Reshaping an antibody interface on 4-carboxymuconolactone decarboxylase

A tyrosine on a helix near the N terminus stood out at this site, its ring gathering hydrophobic antibody side chains amid charged neighbours. It belonged to our target, 4-carboxymuconolactone decarboxylase from Pseudomonadota. All structures and binding effects here were computed, and only experiments could confirm them.

The target sequence was: MKSGNELTEYGRTIMEKLEPGLADAVSARLGELDADLPRLITDYAFGAVVGRPGIDLKTREMLTVASLITLGHAQPQLELHMRCAMNVGVTKEELLEIVIQMAIYAGVPACMNAITAYRAALAQSQARQ

The starting antibody Fv was: VH: QVQLQQSGPGLVKPSQTLSLTCTVAGGSSKNAIDQLSWIRQPAGKGLEWIGRILDPSNIYYNPSLKSRVTISVDTSKNQFSLRLSSVTAEDTAVYYCARKQLIYDGKIYIKEVWGKGTTVTVSS VL: AIRMTQSPSSLSASVGDRVTITCQASQDVSSALNWYQQKPGKAPKLLIYVANRLETGVPSRFSGSGFGTDFTFTISSLQPEDIATYYCQQSRSYPLTFGQGTKLEIK

Backbone model:
């Protein structure tokens, strides 16, 4: 898929659906370092991949949460994507079920770290209400 | 193919609440993101954006109107609505609803349709 | 709020002329700049989005360019049906804001 102004607009819209203000926060942080870095997140990650309509955003965020639990060293991104999941319709009960399932496939220590992120994401979602 | 049908009263008394509804013909597509907006235009003047809704948790309002305005959606009726409280003569305008779709179909493209407008007069 | 200033406020031109309208944003809007056409008594119609992309069905005589704060809208060969008021609109930051409009008339 070719990069273009439409892809940036689409990627920013996907990011706003996942969390209000996310697109601007990414632009501000990464743009300070290099004017092109925000496009890797906005255009490529969200516009070209996450924004693909073959799987809905709810399902994509559930998969992303499972992947970040297994990865194990991206705790801030795990907290973010737990909030994003809830913003697009994943219930807190469904999110906990994902965490429990990963005790089998990522191991108990990863599950315990995921519980910590889960509690943080719930608190953060409540504070933003 | 998307059509917007606007409804609501054309005359409102000062201090009352203006209430308008926009019915969206054509359902949602998983290939598209909808952005639903209200815009107004006083006679002979420019356009003023009132607000936009992406979904019930993502609603944005013009700060100049935020204390008086509510935008809502009723998905069972394919309707989105505008309420503007405590109206004055300064709220007299043509009110438009608009649907912007960001469509992913091999490439990204944008489609935007406006309702025909509702002339609202605020008068005693 | 980002202020959008159009120039000129009104314009008269002959059929076949090249018409140029400019739009200046008070702060950076990147490529998030749209152009609308409004004929008398009608709702606005989107012509150009993200600075330079034509909406489906818009004639190729219409074009847009620019990035950041300075944008240009061009009609390469004016037609009689192009009589309208033209608005730019930024969609980078809330609240979304329109330019004051440019009224285009045929001589």
């Amino acid at each position: 898929m070719k990069s273009g102004n439409e892809l940036t607009e689409y990627g920013r819209t996907i990011m706003e659906k996942l969390e209000p203000g996310l697109a601007d926060a990414v632009s501000a942080r990464l743009g300070e370092l290099d004017a092109d870095l925000p496009r890797l997140i906005t255009d490529y990650a969200f516009g070209a991949v996450v924004g693909r309509p073959g799987i809905d955003l709810k399902t994509r965020e559930m998969l992303t949460v499972a992947s970040l639990i297994t990865l194990g060293h991206a705790q801030p991104q795990l907290e973010l994507h737990m909030r994003c999941a809830m913003n697009v319709g994943v219930t807190k009960e469904e999110l906990l079920e994902i965490v429990i399932q990963m005790a089998i496939y990522a191991g108990v220590p990863a599950c315990m770290n995921a519980i910590t992120a889960y509690r943080a994401a719930l608190a953060q979602s409540q504070a933003r209400q | 193919q998307v059509q917007l049908q606007q409804s609501g009263p054309g005359l409102v008394k000062p201090s009352q609440t203006l209430s308008l509804t926009c019915t969206v013909a054509g359902g949602s597509s998983k290939n598209a993101i909808d952005q639903l907006s209200w815009i107004r235009q006083p006679a002979g003047k420019g356009l003023e954006w009132i607000g936009r809704i992406l979904d019930p948790s993502n609603i944005y309002y013009n700060p100049s109107l935020k204390s008086r305005v509510t935008i809502s959606v009723d998905t069972s009726k394919n309707q989105f609505s505008l309420r503007l409280s405590s109206v004055t003569a300064e709220d007299t305008a043509v009110y438009y609803c608009a649907r912007k779709q960001l469509i992913y179909d091999g490439k990204i493209y944008i489609k935007e349709v406006w309702g025909k407008g509702t002339t609202v007069t605020v008068s005693s | 709020a980002i202020r959008m200033t159009q120039s000129p406020s009104s314009l008269s031109a002959s059929v076949g002329d090249r018409v140029t309208i400019t739009c200046q944003a008070s702060q950076d809007v990147s490529s998030a700049l749209n152009w609308y056409q409004q004929k008398p008594g009608k709702a606005p119609k989107l012509l150009i989005y993200v600075a330079n992309r034509l909406e489906t069905g818009v004639p190729s005589r219409f074009s847009g360019s620019g990035f950041g704060t300075d944008f240009t809208f061009t009609i390469s060969s004016l037609q009689p049906e192009d009589i309208a008021t033209y608005y730019c609109q930024q969609s980078r930051s809330y609240p979304l804001t329109f330019g004051q409009g440019t009224k285009l008339e045929i001589k």

Numbering ran sequentially along each chain. That tyrosine, target Tyr10, lay against heavy-chain Ile33, Leu102, Tyr104 and Ile108. Nearby, target Glu6, Glu9, Lys17 and Asp24 formed salt bridges with the antibody. Each mutant was compared with the parent, the best design up to that point.

We began with light-chain p.Arg92Tyr, which left computed binding about level. In CDR-L3, the arginine had paired with target Asp24 but sat close to the like charge of Arg12. Tyrosine still lay against Arg12 and made hydrogen bonds with it and Ser27. Relieving repulsion may have offset losing the salt bridge. The parent stayed.

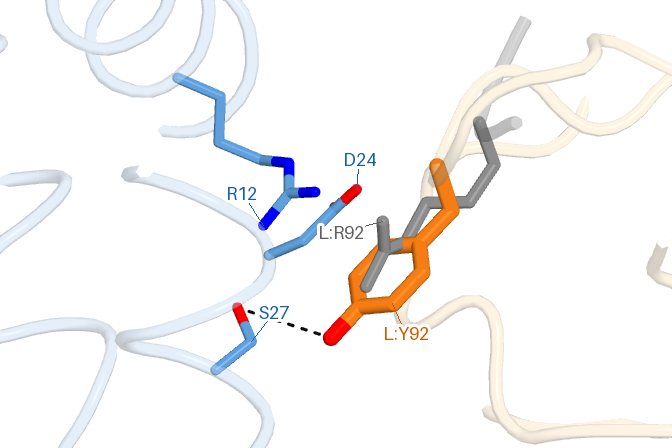
Light-chain p.Arg92Tyr is shown with the old side chain gray, the new one orange, and target Arg12, Asp24 and Ser27 blue. These views use one predicted model apiece and draw its polar contacts as dashes; the text counts only contacts that most of the models share.

Heavy-chain p.Ser57Ile underperformed badly in silico and was dropped. This CDR-H2 serine had only grazed target Asn87. The mutant could not be placed reliably, so crowding by the branched side chain remained a guess.

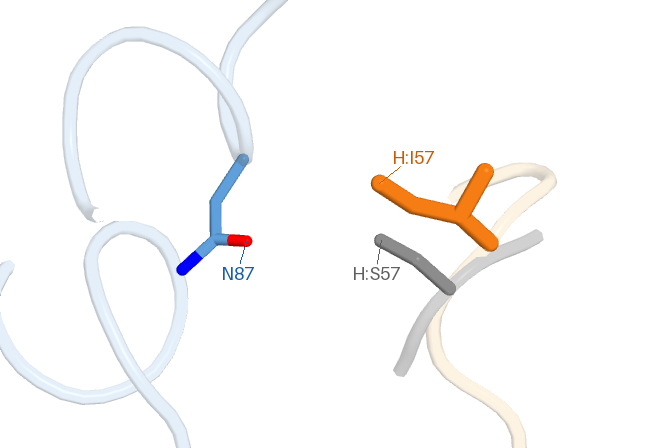
Heavy-chain p.Ser57Ile is laid onto the parent's pose near target Asn87.

Heavy-chain p.Asn58Tyr + light-chain p.Asn52Asp was far less likely to bind, by the model, and was discarded. Heavy-chain Asn58 had brushed target Glu16, Lys17 and Pro20, while light-chain Asn52 had hydrogen-bonded to target Asn5. With no dependable complex to inspect, neither the added bulk nor the added charge could be singled out.

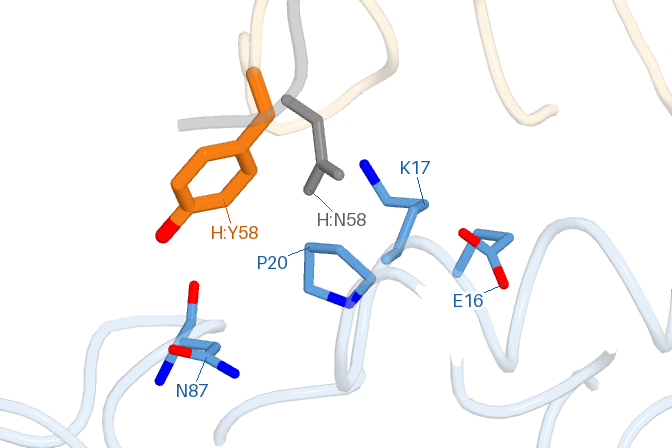
Heavy-chain p.Asn58Tyr is overlaid on the parent's pose beside target Glu16, Lys17, Pro20 and Asn87.

With heavy-chain p.Asn58Glu, computed binding went down steeply, and we kept the parent. Again the binding geometry was unresolved. A longer, acidic side chain may have sat poorly beside target Glu16.

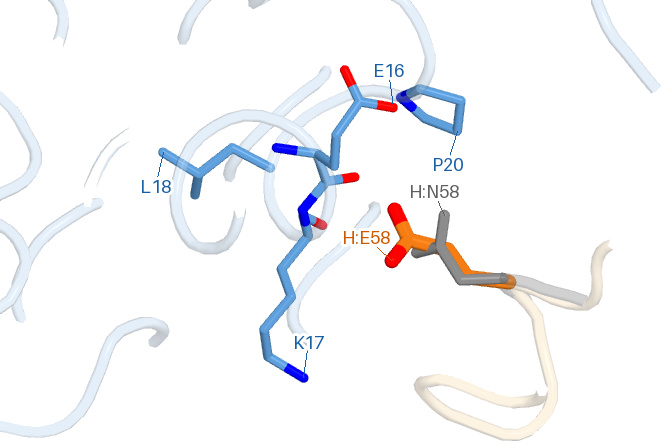
Heavy-chain p.Asn58Glu is superimposed on the parent's pose near target Glu16, Lys17, Leu18 and Pro20.

Light-chain p.Ser30Asp was expected to enhance affinity and became the parent. The CDR-L1 serine had made no lasting contact, whereas aspartate formed a salt bridge with target Arg39, plausibly putting an idle position to work. Hydrogen bonds also appeared elsewhere, from heavy-chain Gln35 to target Thr13, heavy-chain Asn58 to the Glu16 backbone, and light-chain Arg92 to Ser27.

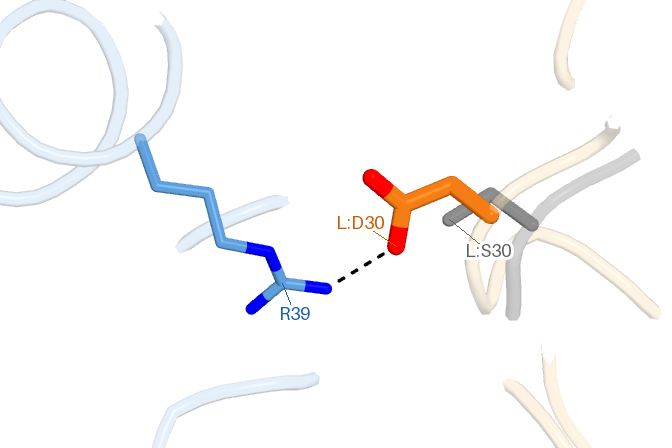
Light-chain p.Ser30Asp is shown with target Arg39.

Light-chain p.Val50Ala + p.Arg53Tyr, both in CDR-L2, was inferior by the score and was set aside. Alanine kept valine's backbone hydrogen bond to target Asn5 but no longer reached Glu9. Tyrosine lay against target Asn5 and Glu6, replacing the Glu6 salt bridge with a hydrogen bond. Either thinner packing or the missing charge could have been responsible.

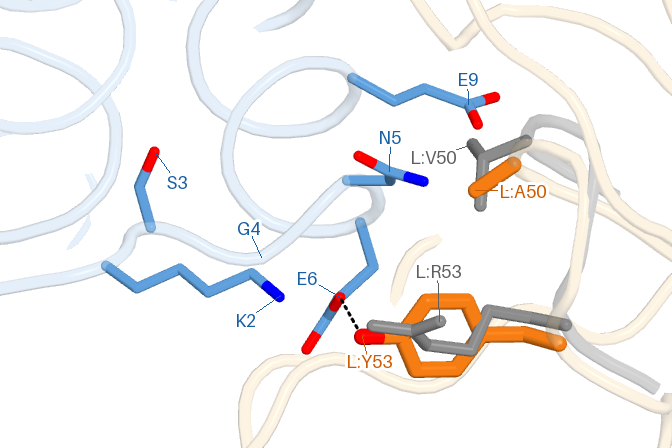
Light-chain p.Val50Ala + p.Arg53Tyr is shown with target residues including Asn5, Glu6 and Glu9.

Next, heavy-chain p.Tyr60Ser + light-chain p.Arg92Thr underperformed in silico, leaving the parent in place. In CDR-H2, serine gave up tyrosine's hydrogen bond to target Glu16 and its contact with Pro20. Threonine retained only a backbone hydrogen bond to target Arg12, losing Asp24 and Ser27. Both replacements seemed too short to reach their old partners.

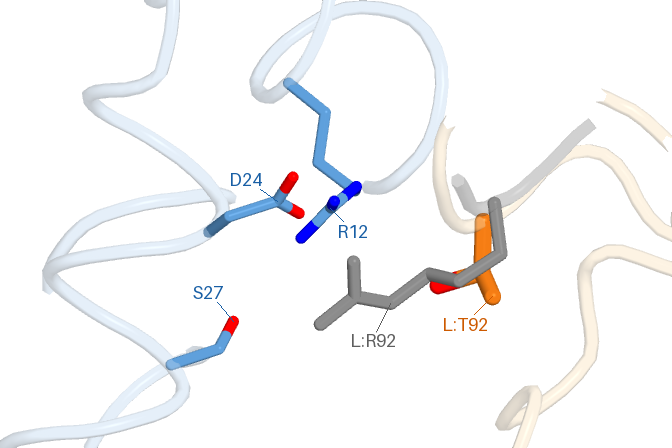
Light-chain p.Arg92Thr is shown with target Arg12, Asp24 and Ser27.

For heavy-chain p.Tyr60Met + light-chain p.Arg53Lys, computed binding went up, and both mutations were carried forward. Lysine preserved the salt bridge to target Glu6. Methionine only skimmed target Glu16 and Pro20, but heavy-chain Arg52 now formed a salt bridge with Glu16, and heavy-chain Leu54 settled against it too. Removing the tyrosine may have opened the way for these neighbours, although neither mutation was tested alone.

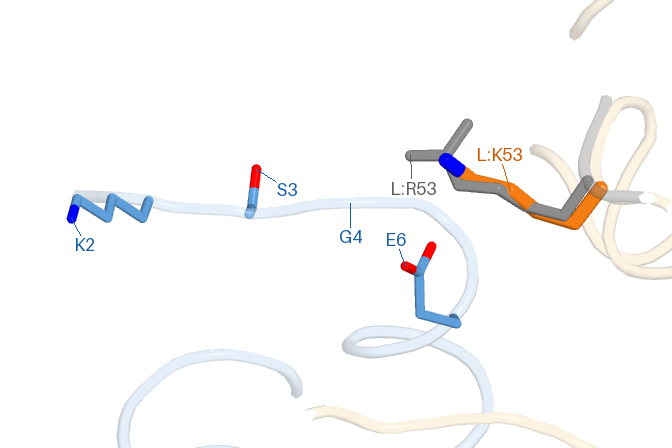
Light-chain p.Arg53Lys is shown with target Lys2, Ser3, Gly4 and Glu6.

Heavy-chain p.Asn58Ser + p.Lys100Arg + light-chain p.Ala32Leu + p.Arg92Tyr outperformed the parent in silico and replaced it. Heavy-chain Ser58 kept a hydrogen bond to the target's Glu16 backbone and nestled against Lys17 and Pro20, while heavy-chain Ser57 gained a bond to the Asn87 backbone. In CDR-H3, Arg100 maintained the salt bridge to target Glu9, and light-chain Leu32 pressed against that glutamate where alanine had hardly reached. Light-chain Tyr92 again shed both the Arg12 repulsion and the Asp24 salt bridge, and neighbouring Tyr94 gained a backbone hydrogen bond with Asp24. Heavy-chain Asp55 lost its salt bridge to target Lys17. Closer packing plausibly helped, but the gain belonged to the set, and the tyrosine alone had earlier been neutral.

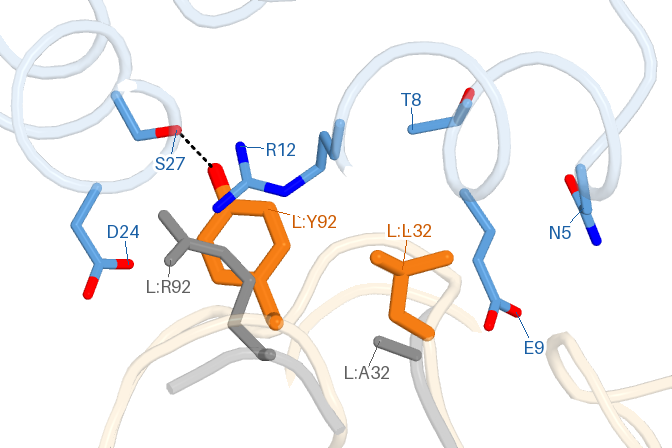
Light-chain p.Ala32Leu + p.Arg92Tyr is shown with target residues including Glu9, Arg12, Asp24 and Ser27.

Heavy-chain p.Ser57Gly + p.Leu102Phe + light-chain p.Ser31Met + p.Ser93Leu was expected to reduce affinity and was not kept. Phenylalanine covered target Glu9, Tyr10 and Thr13 as leucine had, though heavy-chain Ile33 slipped off Thr13 and Ile14. Hydrogen bonds vanished with each serine: position 57 lost the target's Asn87 backbone, 31 lost Asn5 and Arg39, and 93 lost Asp24. Nonpolar contact was probably a poor substitute beside these polar groups.

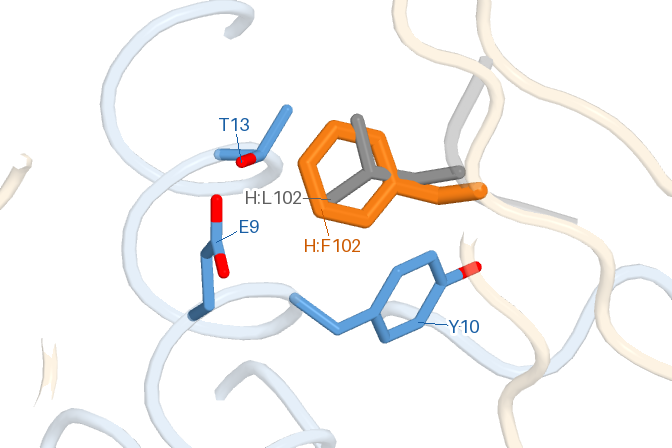
Heavy-chain p.Leu102Phe is shown with target Glu9, Tyr10 and Thr13.

Heavy-chain p.Ser29Tyr + light-chain p.Lys53Arg was comparable by the score, so the parent stood. Neither residue at this CDR-H1 position engaged the target steadily. Arginine paired with target Glu6 just as lysine had, suggesting that either positive side chain would serve.

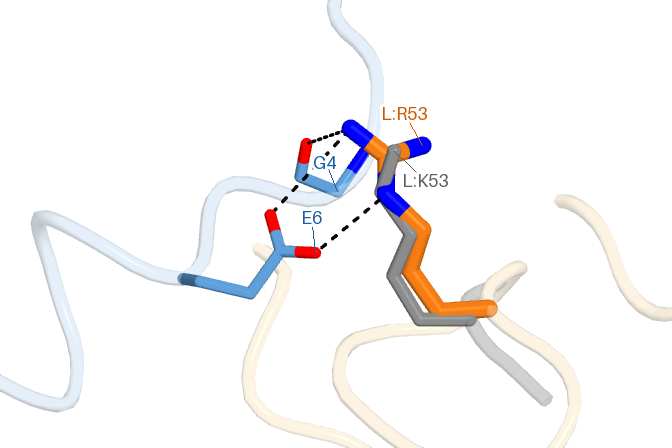
Light-chain p.Lys53Arg is shown with target Gly4 and Glu6.

Computed binding went down sharply for heavy-chain p.Asp55Gly + p.Ser58Lys + light-chain p.Val50Leu + p.Ser93Ala, which we abandoned. Glycine lost the backbone hydrogen bond with target Lys17, and lysine traded the Glu16 backbone for Asn87. The heavy-chain Arg52 salt bridge also disappeared, suggesting that CDR-H2 had been unseated. In the light chain, leucine lost valine's backbone bond to target Asn5 and its contact with Glu9, while alanine could not hydrogen-bond to Asp24.

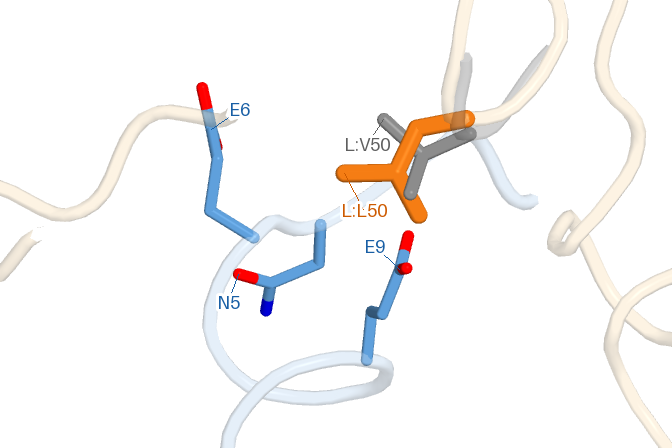
Light-chain p.Val50Leu is shown with target Asn5, Glu6 and Glu9.

Heavy-chain p.Arg52Lys was less likely to bind, by the model, and the parent remained. Arginine had bridged to target Glu16, but lysine found no stable partner. A restored salt bridge between heavy-chain Asp55 and target Lys17 did not compensate. Charge alone seemed insufficient here, perhaps because the contact needed arginine's reach and broad guanidinium group.

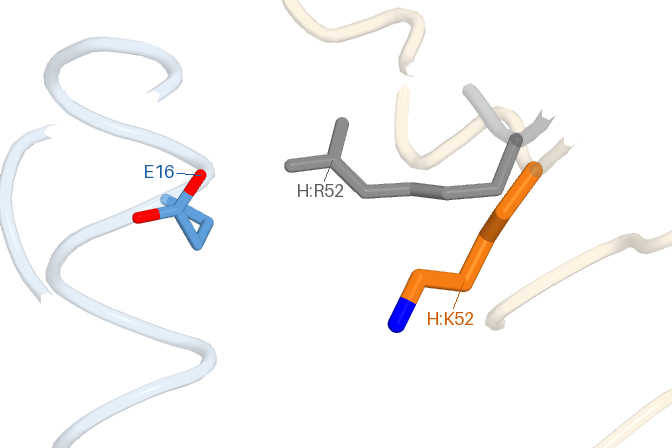
Heavy-chain p.Arg52Lys is shown with target Glu16.

Heavy-chain p.Ile33Pro + p.Met60Glu + light-chain p.Ala32Leu's leucine changed by p.Leu32Phe + p.Tyr92Phe was greatly inferior by the score and was rejected. In CDR-H1, proline surrendered isoleucine's contacts with target Tyr10 and Ile14. Glutamate lost methionine's hold on target Pro20. Light-chain Phe32 spread across target Thr8, Glu9 and Arg12, but Phe92, lacking a hydroxyl, lost the Ser27 hydrogen bond and scarcely met Arg12. The lost hydrophobic packing and polar anchoring may both have mattered.

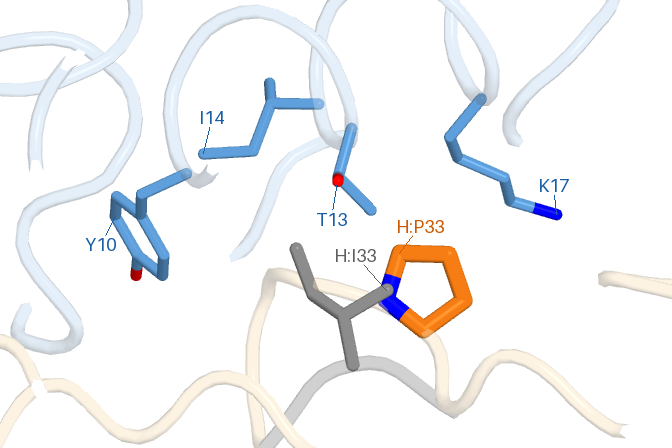
Heavy-chain p.Ile33Pro is shown with target Tyr10, Thr13, Ile14 and Lys17.

Heavy-chain p.Asn31Trp + p.Arg52Asn + p.Leu102Val + light-chain p.Tyr94Gln was expected to reduce affinity greatly and was not adopted. Tryptophan rested on target Pro53 as asparagine had. Heavy-chain Asn52 lost the Glu16 salt bridge, echoing the lysine mutant, and the shorter Val102 no longer reached target Glu9. Glutamine largely relinquished tyrosine's contacts with target Glu16 and Asp24. These losses probably added up.

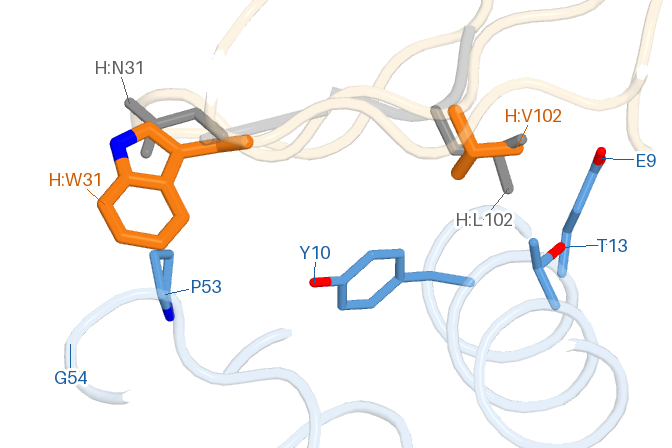
Heavy-chain p.Asn31Trp + p.Leu102Val is shown with target Glu9, Tyr10, Thr13, Pro53 and Gly54.

The best design overall carried heavy-chain p.Asn58Ser + p.Tyr60Met + p.Lys100Arg and light-chain p.Ser30Asp + p.Ala32Leu + p.Arg53Lys + p.Arg92Tyr. It far outperformed the start in silico, with a confidently modelled interface.

Its sequence was: VH: QVQLQQSGPGLVKPSQTLSLTCTVAGGSSKNAIDQLSWIRQPAGKGLEWIGRILDPSSIMYNPSLKSRVTISVDTSKNQFSLRLSSVTAEDTAVYYCARRQLIYDGKIYIKEVWGKGTTVTVSS VL: AIRMTQSPSSLSASVGDRVTITCQASQDVDSLLNWYQQKPGKAPKLLIYVANKLETGVPSRFSGSGFGTDFTFTISSLQPEDIATYYCQQSYSYPLTFGQGTKLEIK

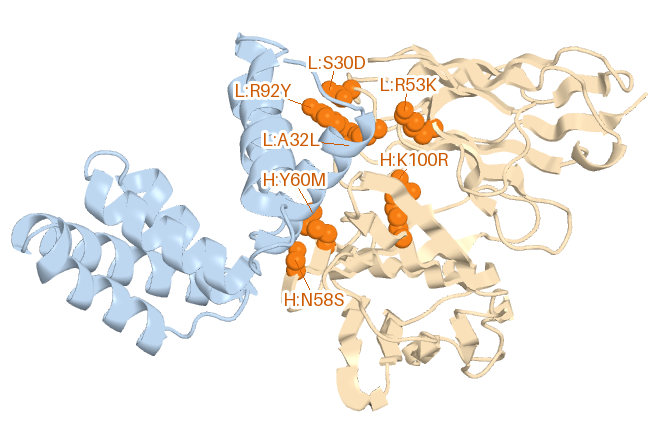
The final complex is shown with the target pale blue, the antibody pale orange, and side chains that differ from the start as orange spheres.

So what did this target want? The predictions favored a hydrophobic core around target Tyr10, supplied by heavy-chain Ile33, Leu102, Tyr104 and Ile108, with light-chain Leu32 and Val50 against Glu9. Around it they favored complementary charges: light-chain Asp30 for Arg39, lysine or arginine at light-chain 53 for Glu6, a basic residue at heavy-chain 100 for Glu9, and specifically arginine at heavy-chain 52 for Glu16. Small, polar serines suited heavy-chain 57 and 58 and light-chain 31 and 93, while light-chain Tyr92 and Tyr94 offered both packing and hydrogen bonds.

The clearest things to avoid, by the model, were isoleucine at heavy-chain 57, glutamate at 58 and lysine at 52. Mutants with several changes also argued, less directly, against bulk at heavy-chain 58, shrinking the core, and stripping hydroxyls from the polar rim.